# Reading a nanobody interface on a rhodanese domain protein

The starting design was a 113-residue nanobody that sat against a rhodanese domain-containing protein from *Fistulifera solaris*, using all three CDR loops and a little framework. Every structure and binding outcome here was computed, and none was measured.

Target sequence: MMTTRTIQEDAILATPEEIRTLLAKDNTVILDVRGPEEILETGYLKTKRPSEKRPHRWIQLACTRTEASLLELTMDSLFDTKDQPILIHCKSGKRASLAKRVLEKAGYTNVWNAGGWNDVEPFVVKE

Starting nanobody: EVQLVESGGGVVQPGGSLRLSCVASRILSIFDVMAWYRQTPGNQRDWLATIFTLDTTAYADSVKGRFTVSRDNAKNTVYLQMNSLRPEDTALYYCRDVSHDYWGQGTLVTVSS

The predicted pose of the binder on its target:
Amino acid sequence: MMTTRTIQEDAILATPEEIRTLLAKDNTVILDVRGPEEILETGYLKTKRPSEKRPHRWIQLACTRTEASLLELTMDSLFDTKDQPILIHCKSGKRASLAKRVLEKAGYTNVWNAGGWNDVEPFVVKE
Amino acid sequence: EVQLVESGGGVVQPGGSLRLSCVASRILSIFDVMAWYRQTPGNQRDWLATIFTLDTTAYADSVKGRFTVSRDNAKNTVYLQMNSLRPEDTALYYCRDVSHDYWGQGTLVTVSS
């Protein structure tokens, strides 16, 4: 029997160049789908918008690999438009894959799985 | 533009209690991540407590068990309840909107006999 690939395991991740391009846009929103303990351990993706001195908006909303119901219920109040750039990450990229699928099913057209903390940490702006 | 205004600071004896308030100029929700910090002269701001999405909370070891962060979203307010205060808790206390990276101007707490 042929093994069916799971979307979470085989999700296509944004490349470093794609992440940099997204972070060059002022209206990109960062969606961190980790829980609080993970954020306390590593910190979070604090960035710098190119035309303002402030970071991109950062949203923390925990998801699992199989459950994103709170995101589904609240996504239209969290984002400005269906084409707003949304950069999603978690610890390894797997939870972000479900979040991306939920947003895409709902008609969001500019949603990117940036992978895990190790993939986004190079973009953190240090104080 | 978001403004955060802290209040409730003052002078208290060791062992006393204070409740700090932070009123935001925007509607707060259970999805906002809000935090409390403090600063003494010549030092960086120290993280104290964070309230995350769905009101999950975390605390620095130095204040765990003595300080409690909470919020009342109907009032656009975040609180820091400080109990069993010590002289080393004397500092300027700041509220932070982590989601949008805004800081208040601080409220002074002085613990002295």

Numbering is sequential along each chain, with no antibody scheme applied. The binder's CDR2 lay across the target helix bearing Pro36, Ile39 and Leu40, and hydrogen-bonded to target Gln60. In CDR1, Phe31 rested against target Leu61 and Thr74. CDR3 ran along the target strand at Trp58 and met loop residues including Tyr44, Lys46, Arg54 and Arg57.

Each mutant carried one change to the binder and was compared with the incumbent, the best design up to that point.

## CDR2 on the helix and CDR3 along the strand

Changing phenylalanine 52 to tyrosine in CDR2 was predicted to weaken binding. Phenylalanine had touched target Pro36, Ile39, Leu40 and Gln60, whereas tyrosine kept only Pro36 and Gln60. The added hydroxyl may have made the ring a poorer partner for the helix's aliphatic side chains.

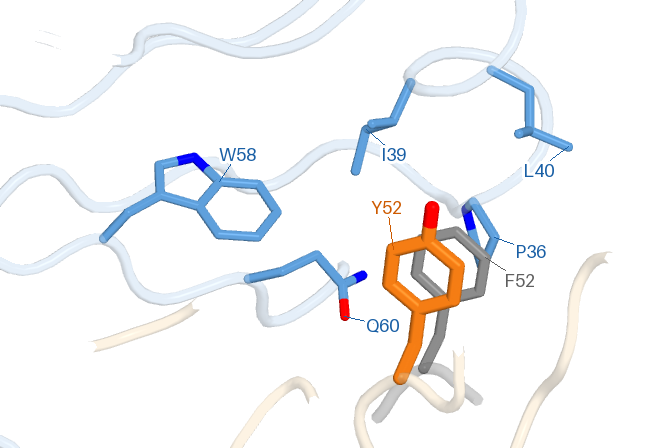
Phenylalanine 52 to tyrosine, with the old side chain gray, the new one orange, and target Pro36, Ile39, Leu40 and Gln60 blue. Throughout, dashed lines are the polar contacts of just the one model drawn; a bond that most other predictions lack is treated as absent in the text.

Serine 99 to histidine, in CDR3, was predicted to diminish binding sharply. Serine had formed a backbone-to-backbone hydrogen bond with target Trp58. The mutant could not be placed reliably, so crowding of the strand by the ring is only a guess.

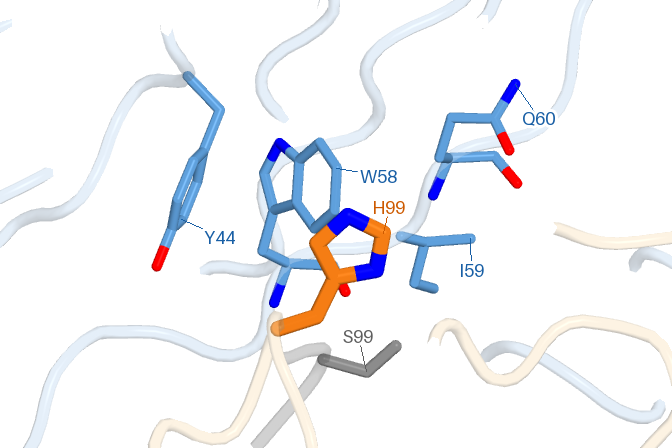
Serine 99 to histidine, overlaid on the earlier design's pose beside target Tyr44, Trp58, Ile59 and Gln60.

At the end of CDR3, tyrosine 102 to phenylalanine left predicted binding essentially unchanged. Either ring lay against target Arg54, suggesting that the hydroxyl added little in this setting. Tyrosine stayed.

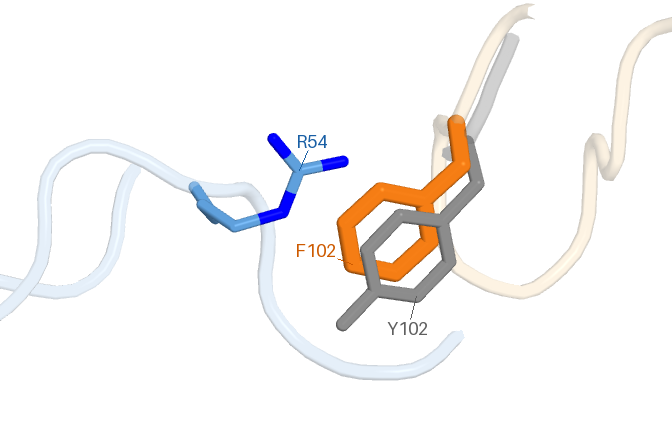
Tyrosine 102 to phenylalanine next to target Arg54.

Alanine 58 to leucine, in CDR2, was predicted to strengthen binding. Alanine had reached only target Leu40, while leucine extended to Pro36 and Glu37 too. Covering more of the helix with a nonpolar side chain plausibly explained the gain, even though binder Phe52 lost touch with target Leu40. This mutant became the incumbent.

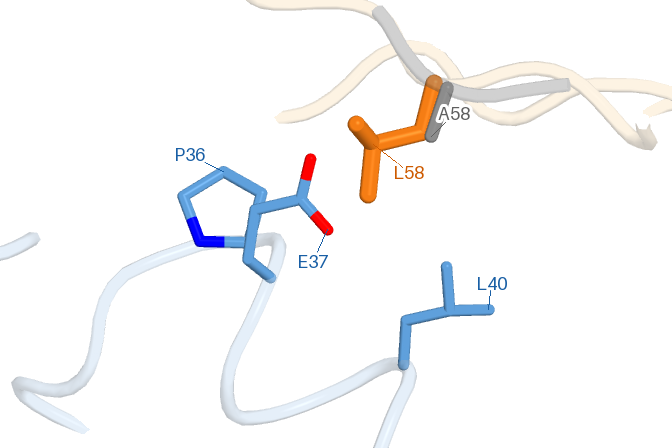
Alanine 58 to leucine with target Pro36, Glu37 and Leu40.

On that background, phenylalanine 52 to tryptophan was predicted to diminish binding. The indole met the same target residues, Pro36, Ile39 and Gln60, but the backbone of neighboring binder Thr53 lost its hydrogen bond to Gln60. The larger ring apparently disturbed the loop without finding a new partner.

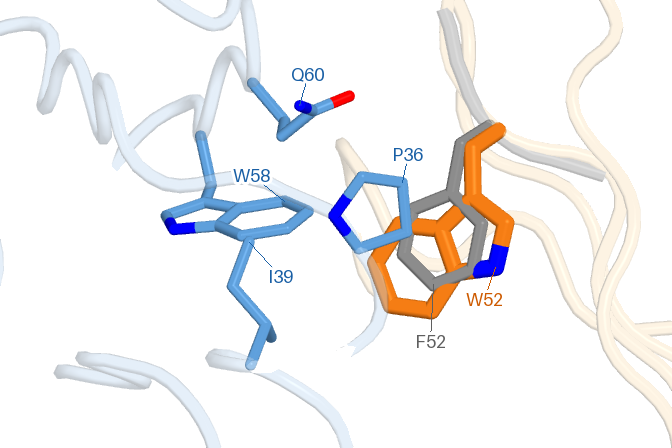
Phenylalanine 52 to tryptophan among target Pro36, Ile39, Trp58 and Gln60.

## The CDR1 patch and the target's basic loops

In CDR1, phenylalanine 31 to tyrosine was predicted to weaken binding. The incumbent's ring touched target Leu61, Thr74 and Leu78, and tyrosine gave up Leu61. Over in CDR3, the backbone of His100 also lost its hydrogen bond to target Arg54. A ring lengthened by a hydroxyl may have fitted this largely nonpolar patch awkwardly.

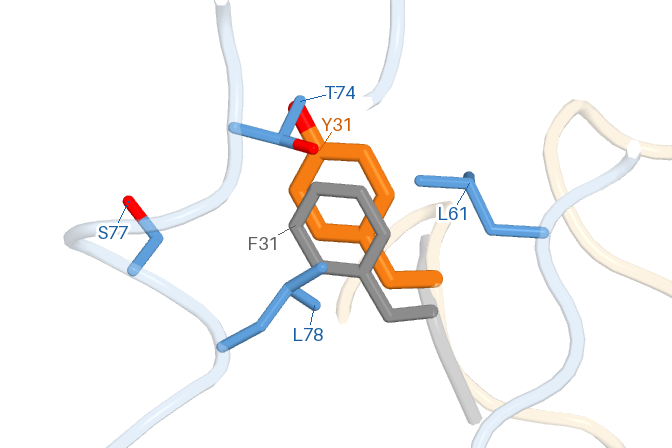
Phenylalanine 31 to tyrosine beside target Leu61, Thr74, Ser77 and Leu78.

Changing aspartate 101 to threonine in CDR3 was predicted to weaken binding greatly. Aspartate had made a salt bridge with target Lys46 and, through its backbone, a hydrogen bond to target Arg54. Threonine still touched Lys46 and Pro55 but made neither bond, and binder His100 lost its own backbone bond to Arg54. The negative charge probably helped hold CDR3 against this basic surface.

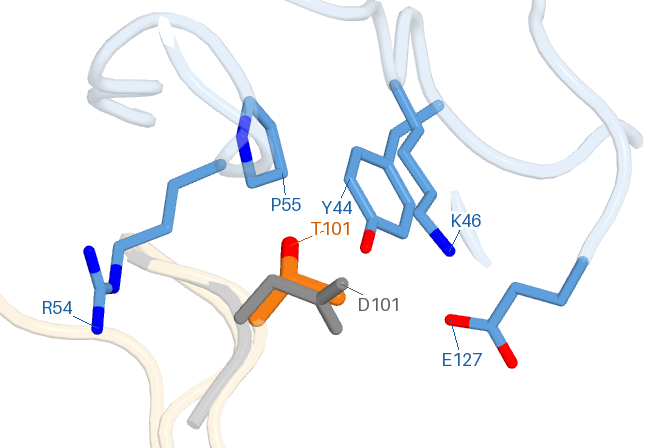
Aspartate 101 to threonine with target Tyr44, Lys46, Arg54 and Pro55.

Next door, histidine 100 to tyrosine was predicted to boost binding. Both rings lay against target Arg57, but tyrosine also hydrogen-bonded to it, while the backbone bond to target Arg54 disappeared. Tyrosine offers arginine both an aromatic face and a hydrogen-bond acceptor, which may have made the trade worthwhile. Tyr100 joined Leu58 in the incumbent.

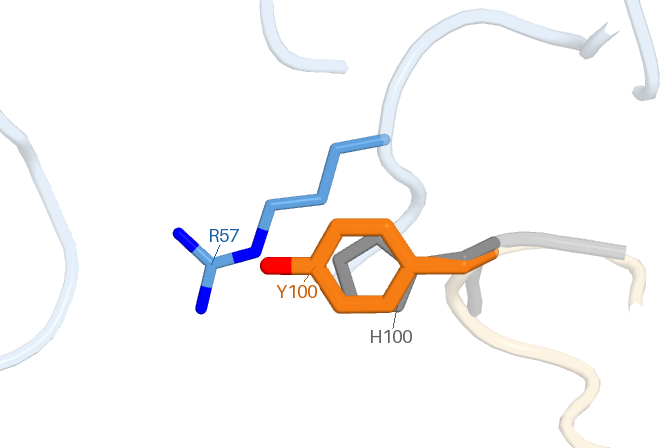
Histidine 100 to tyrosine alongside target Arg57.

Tyrosine 102 to asparagine was predicted to diminish binding. The ring's packing against target Arg54 gave way to a hydrogen bond, and binder Glu1 gained a salt bridge to the same arginine. Since phenylalanine had been tolerated, the ring seemed to be the useful feature. Exposed polar contacts compete with water and may not repay lost packing.

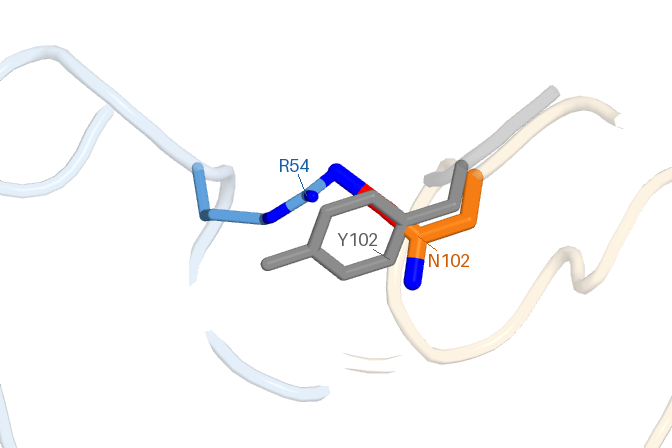
Tyrosine 102 to asparagine next to target Arg54.

## Around the target's Trp58 to Leu61 strand

Serine 99 to lysine was predicted to weaken binding severely. Lysine kept the backbone pairing with target Trp58 and leaned on target Arg57, but lost the side-chain hydrogen bond that serine now made to the Trp58 backbone. Binder Tyr100 also lost its bond to Arg57, and binder Thr53 its bond to the target Gln60 backbone. A long, positive side chain was probably a poor neighbor for that arginine.

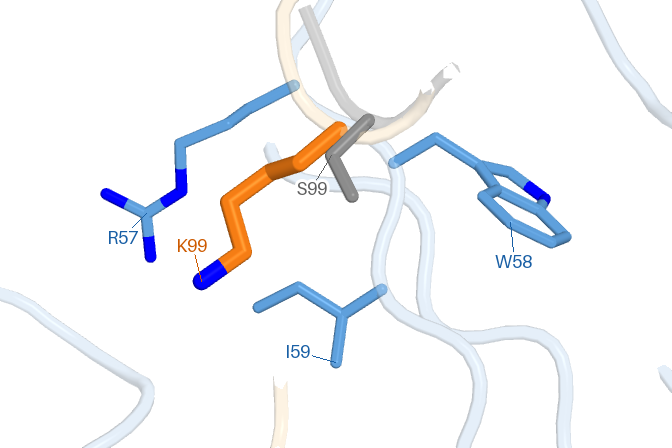
Serine 99 to lysine beside target Arg57, Trp58 and Ile59.

In CDR2, threonine 53 to glycine was predicted to diminish binding greatly. Threonine had hydrogen-bonded to target Gln60 through both backbone and side chain, and nestled against Gln60 and Leu61. Glycine held no consistent contact, and binder Phe52 and Leu54 came away from target Ile39 and Leu70, respectively. Losing the side chain while adding flexibility likely loosened the surrounding loop.

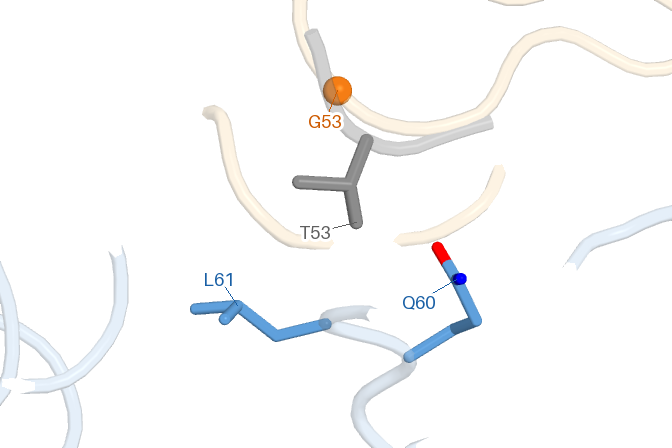
Threonine 53 to glycine with target Gln60 and Leu61.

Phenylalanine 31 to asparagine made no appreciable difference to predicted binding and was not kept. Asparagine retained target Thr74 and Leu78 but lost Leu61, and binder Thr53 stopped packing against target Gln60. Tyrosine had also lost Leu61, so that loss alone could hardly explain its penalty. Size may have mattered, although the backgrounds differed too.

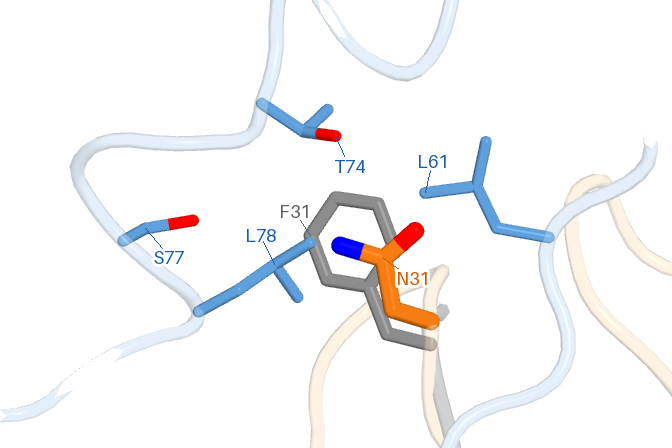
Phenylalanine 31 to asparagine near target Leu61, Thr74, Ser77 and Leu78.

Phenylalanine 52 to tyrosine, repeated with Leu58 and Tyr100 in place, left predicted binding about level. Tyrosine again kept target Pro36 and Gln60 and lost Ile39. This time phenylalanine had no contact with target Leu40 to surrender, which might explain the milder result. The incumbent kept Phe52.

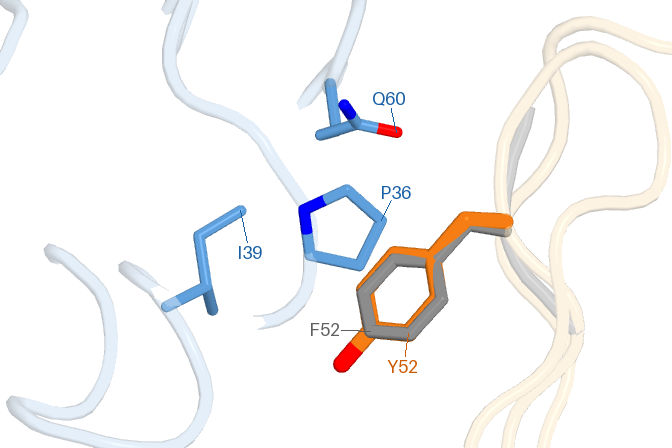
Phenylalanine 52 to tyrosine with target Pro36, Ile39 and Gln60.

Serine 99 to asparagine was predicted to strengthen binding, and it was carried forward. Asparagine preserved both the backbone pairing and the side-chain hydrogen bond to the target Trp58 backbone, while binder Thr53 lost its bond to the target Gln60 backbone. A compact, neutral donor seemed to suit this site better than histidine or lysine, but the contacts did not explain its advantage over serine.

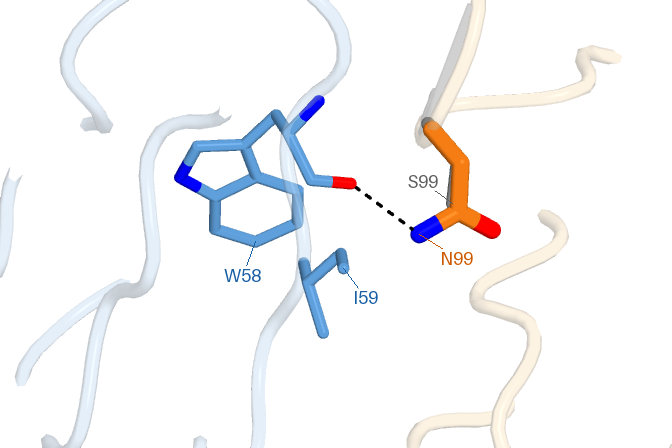
Serine 99 to asparagine alongside target Trp58 and Ile59.

With Asn99 present, phenylalanine 52 to tyrosine was again predicted to be roughly neutral and was not adopted. Target Ile39 dropped out as before, while Pro36 and Gln60 remained. This supported the idea that the cost of the hydroxyl depended on the surrounding design.

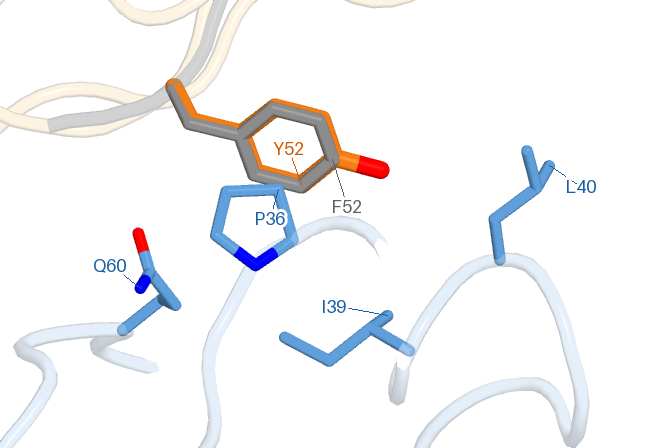
Phenylalanine 52 to tyrosine among target Pro36, Ile39, Leu40 and Gln60.

## CDR3 near target Tyr44 and Lys46

Valine 98 to alanine was predicted to diminish binding sharply. Valine had sat against the rings of target Tyr44 and Trp58, which alanine only grazed. Binder Asp101 lost its backbone bond to target Arg54, and binder Thr53 lost its packing with target Gln60 and Leu61, despite regaining the Gln60 backbone bond. Underfilling this aromatic site seemed to unsettle CDR2 as well as CDR3.

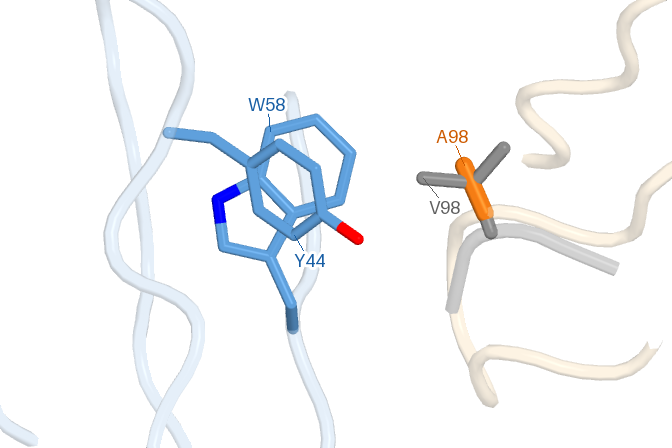
Valine 98 to alanine beside target Tyr44 and Trp58.

Changing aspartate 101 to arginine was predicted to weaken binding drastically. The contacts with target Lys46, Arg54 and Pro55 were replaced by a hydrogen bond to the target Thr47 backbone. Binder Arg96, Asn99 and Tyr100 lost bonds to target Tyr44, Trp58 and Arg57, respectively, though binder Thr53 recovered its bond to the Gln60 backbone. A bulky positive residue facing basic loops probably displaced CDR3.

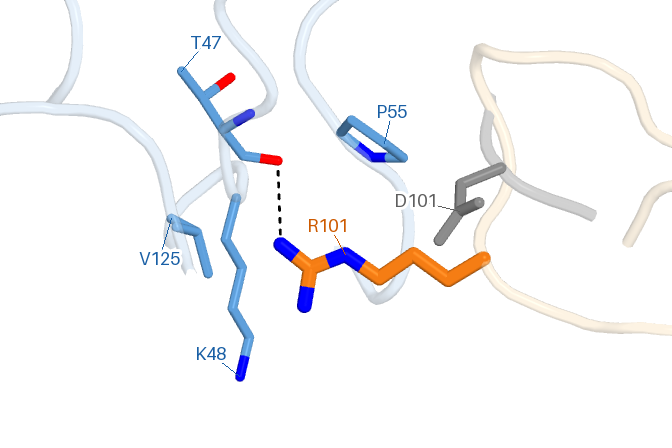
Aspartate 101 to arginine, with the old binder overlaid on the new pose near target Thr47, Lys48, Pro55 and Val125.

## The CDR2 threonines

Threonine 56 to proline left predicted binding much as it was, so threonine stayed. Proline only brushed target Pro36, where threonine had rested, and binder Thr53 regained its bond to the target Gln60 backbone. Either these effects offset each other or neither mattered much.

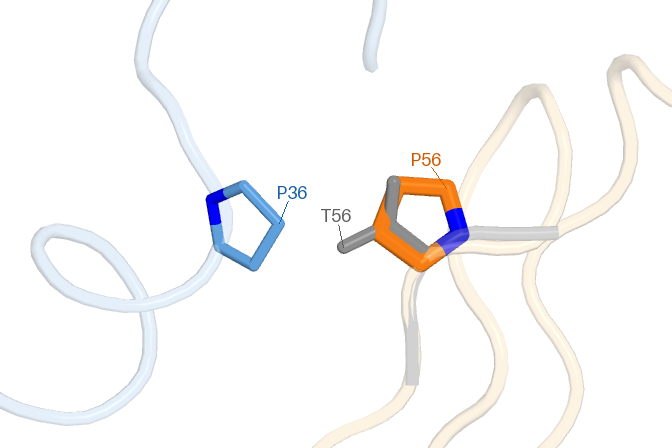
Threonine 56 to proline next to target Pro36.

Threonine 53 to glycine, now on the Asn99 background, was again predicted to weaken binding greatly. The hydrogen bonds to target Gln60 and the packing with Gln60 and Leu61 dwindled to a faint touch on Gln60. Binder Phe52 once more lost target Ile39, reinforcing the inference that Thr53 anchored this loop.

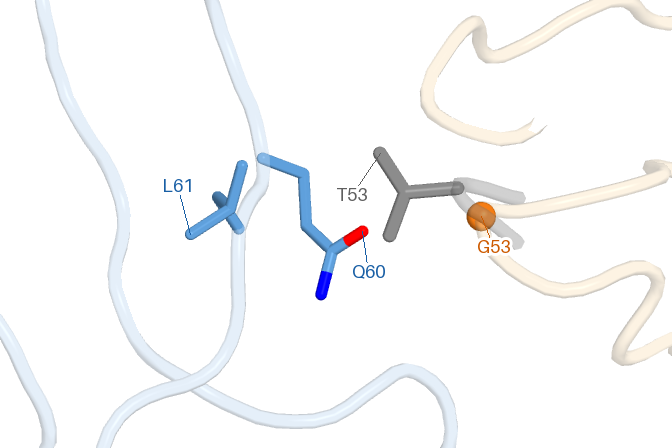
Threonine 53 to glycine beside target Gln60 and Leu61.

## The whole interface

The best design combined alanine 58 to leucine, histidine 100 to tyrosine and serine 99 to asparagine. Together they were predicted to strengthen binding greatly over the start, and the interface was modelled with confidence.

Final nanobody: EVQLVESGGGVVQPGGSLRLSCVASRILSIFDVMAWYRQTPGNQRDWLATIFTLDTTLYADSVKGRFTVSRDNAKNTVYLQMNSLRPEDTALYYCRDVNYDYWGQGTLVTVSS

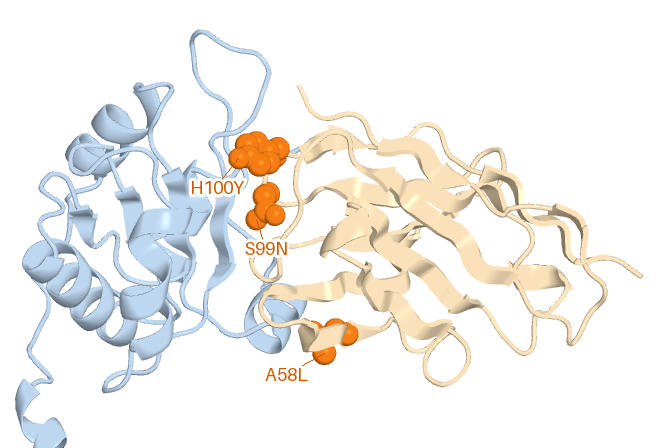
The final complex, with the target pale blue, the binder pale orange and the side chains that differ from the start as orange spheres.

In CDR2, the predictions favored threonine at 53 to engage target Gln60 and Leu61, and leucine at 58 to cover target Pro36, Glu37 and Leu40. Phenylalanine was the safest ring at 52, with tyrosine tolerated only in later backgrounds.

In CDR3, they favored valine's nonpolar bulk at 98 against target Tyr44 and Trp58, and a compact, neutral hydrogen-bond donor at 99, preferably asparagine. Against the target's basic loops, they favored tyrosine at 100 for Arg57, negatively charged aspartate at 101 for Lys46, and an aromatic ring at 102 for Arg54.

Binder positions 31 and 56 allowed some freedom, accepting asparagine and proline, respectively. Tyrosine at 31, tryptophan at 52 and asparagine at 102 all diminished predicted binding. The changes the predictions most disfavored were stripping the side chain from 53, shrinking 98, putting histidine or lysine at 99, and removing or reversing the charge at 101.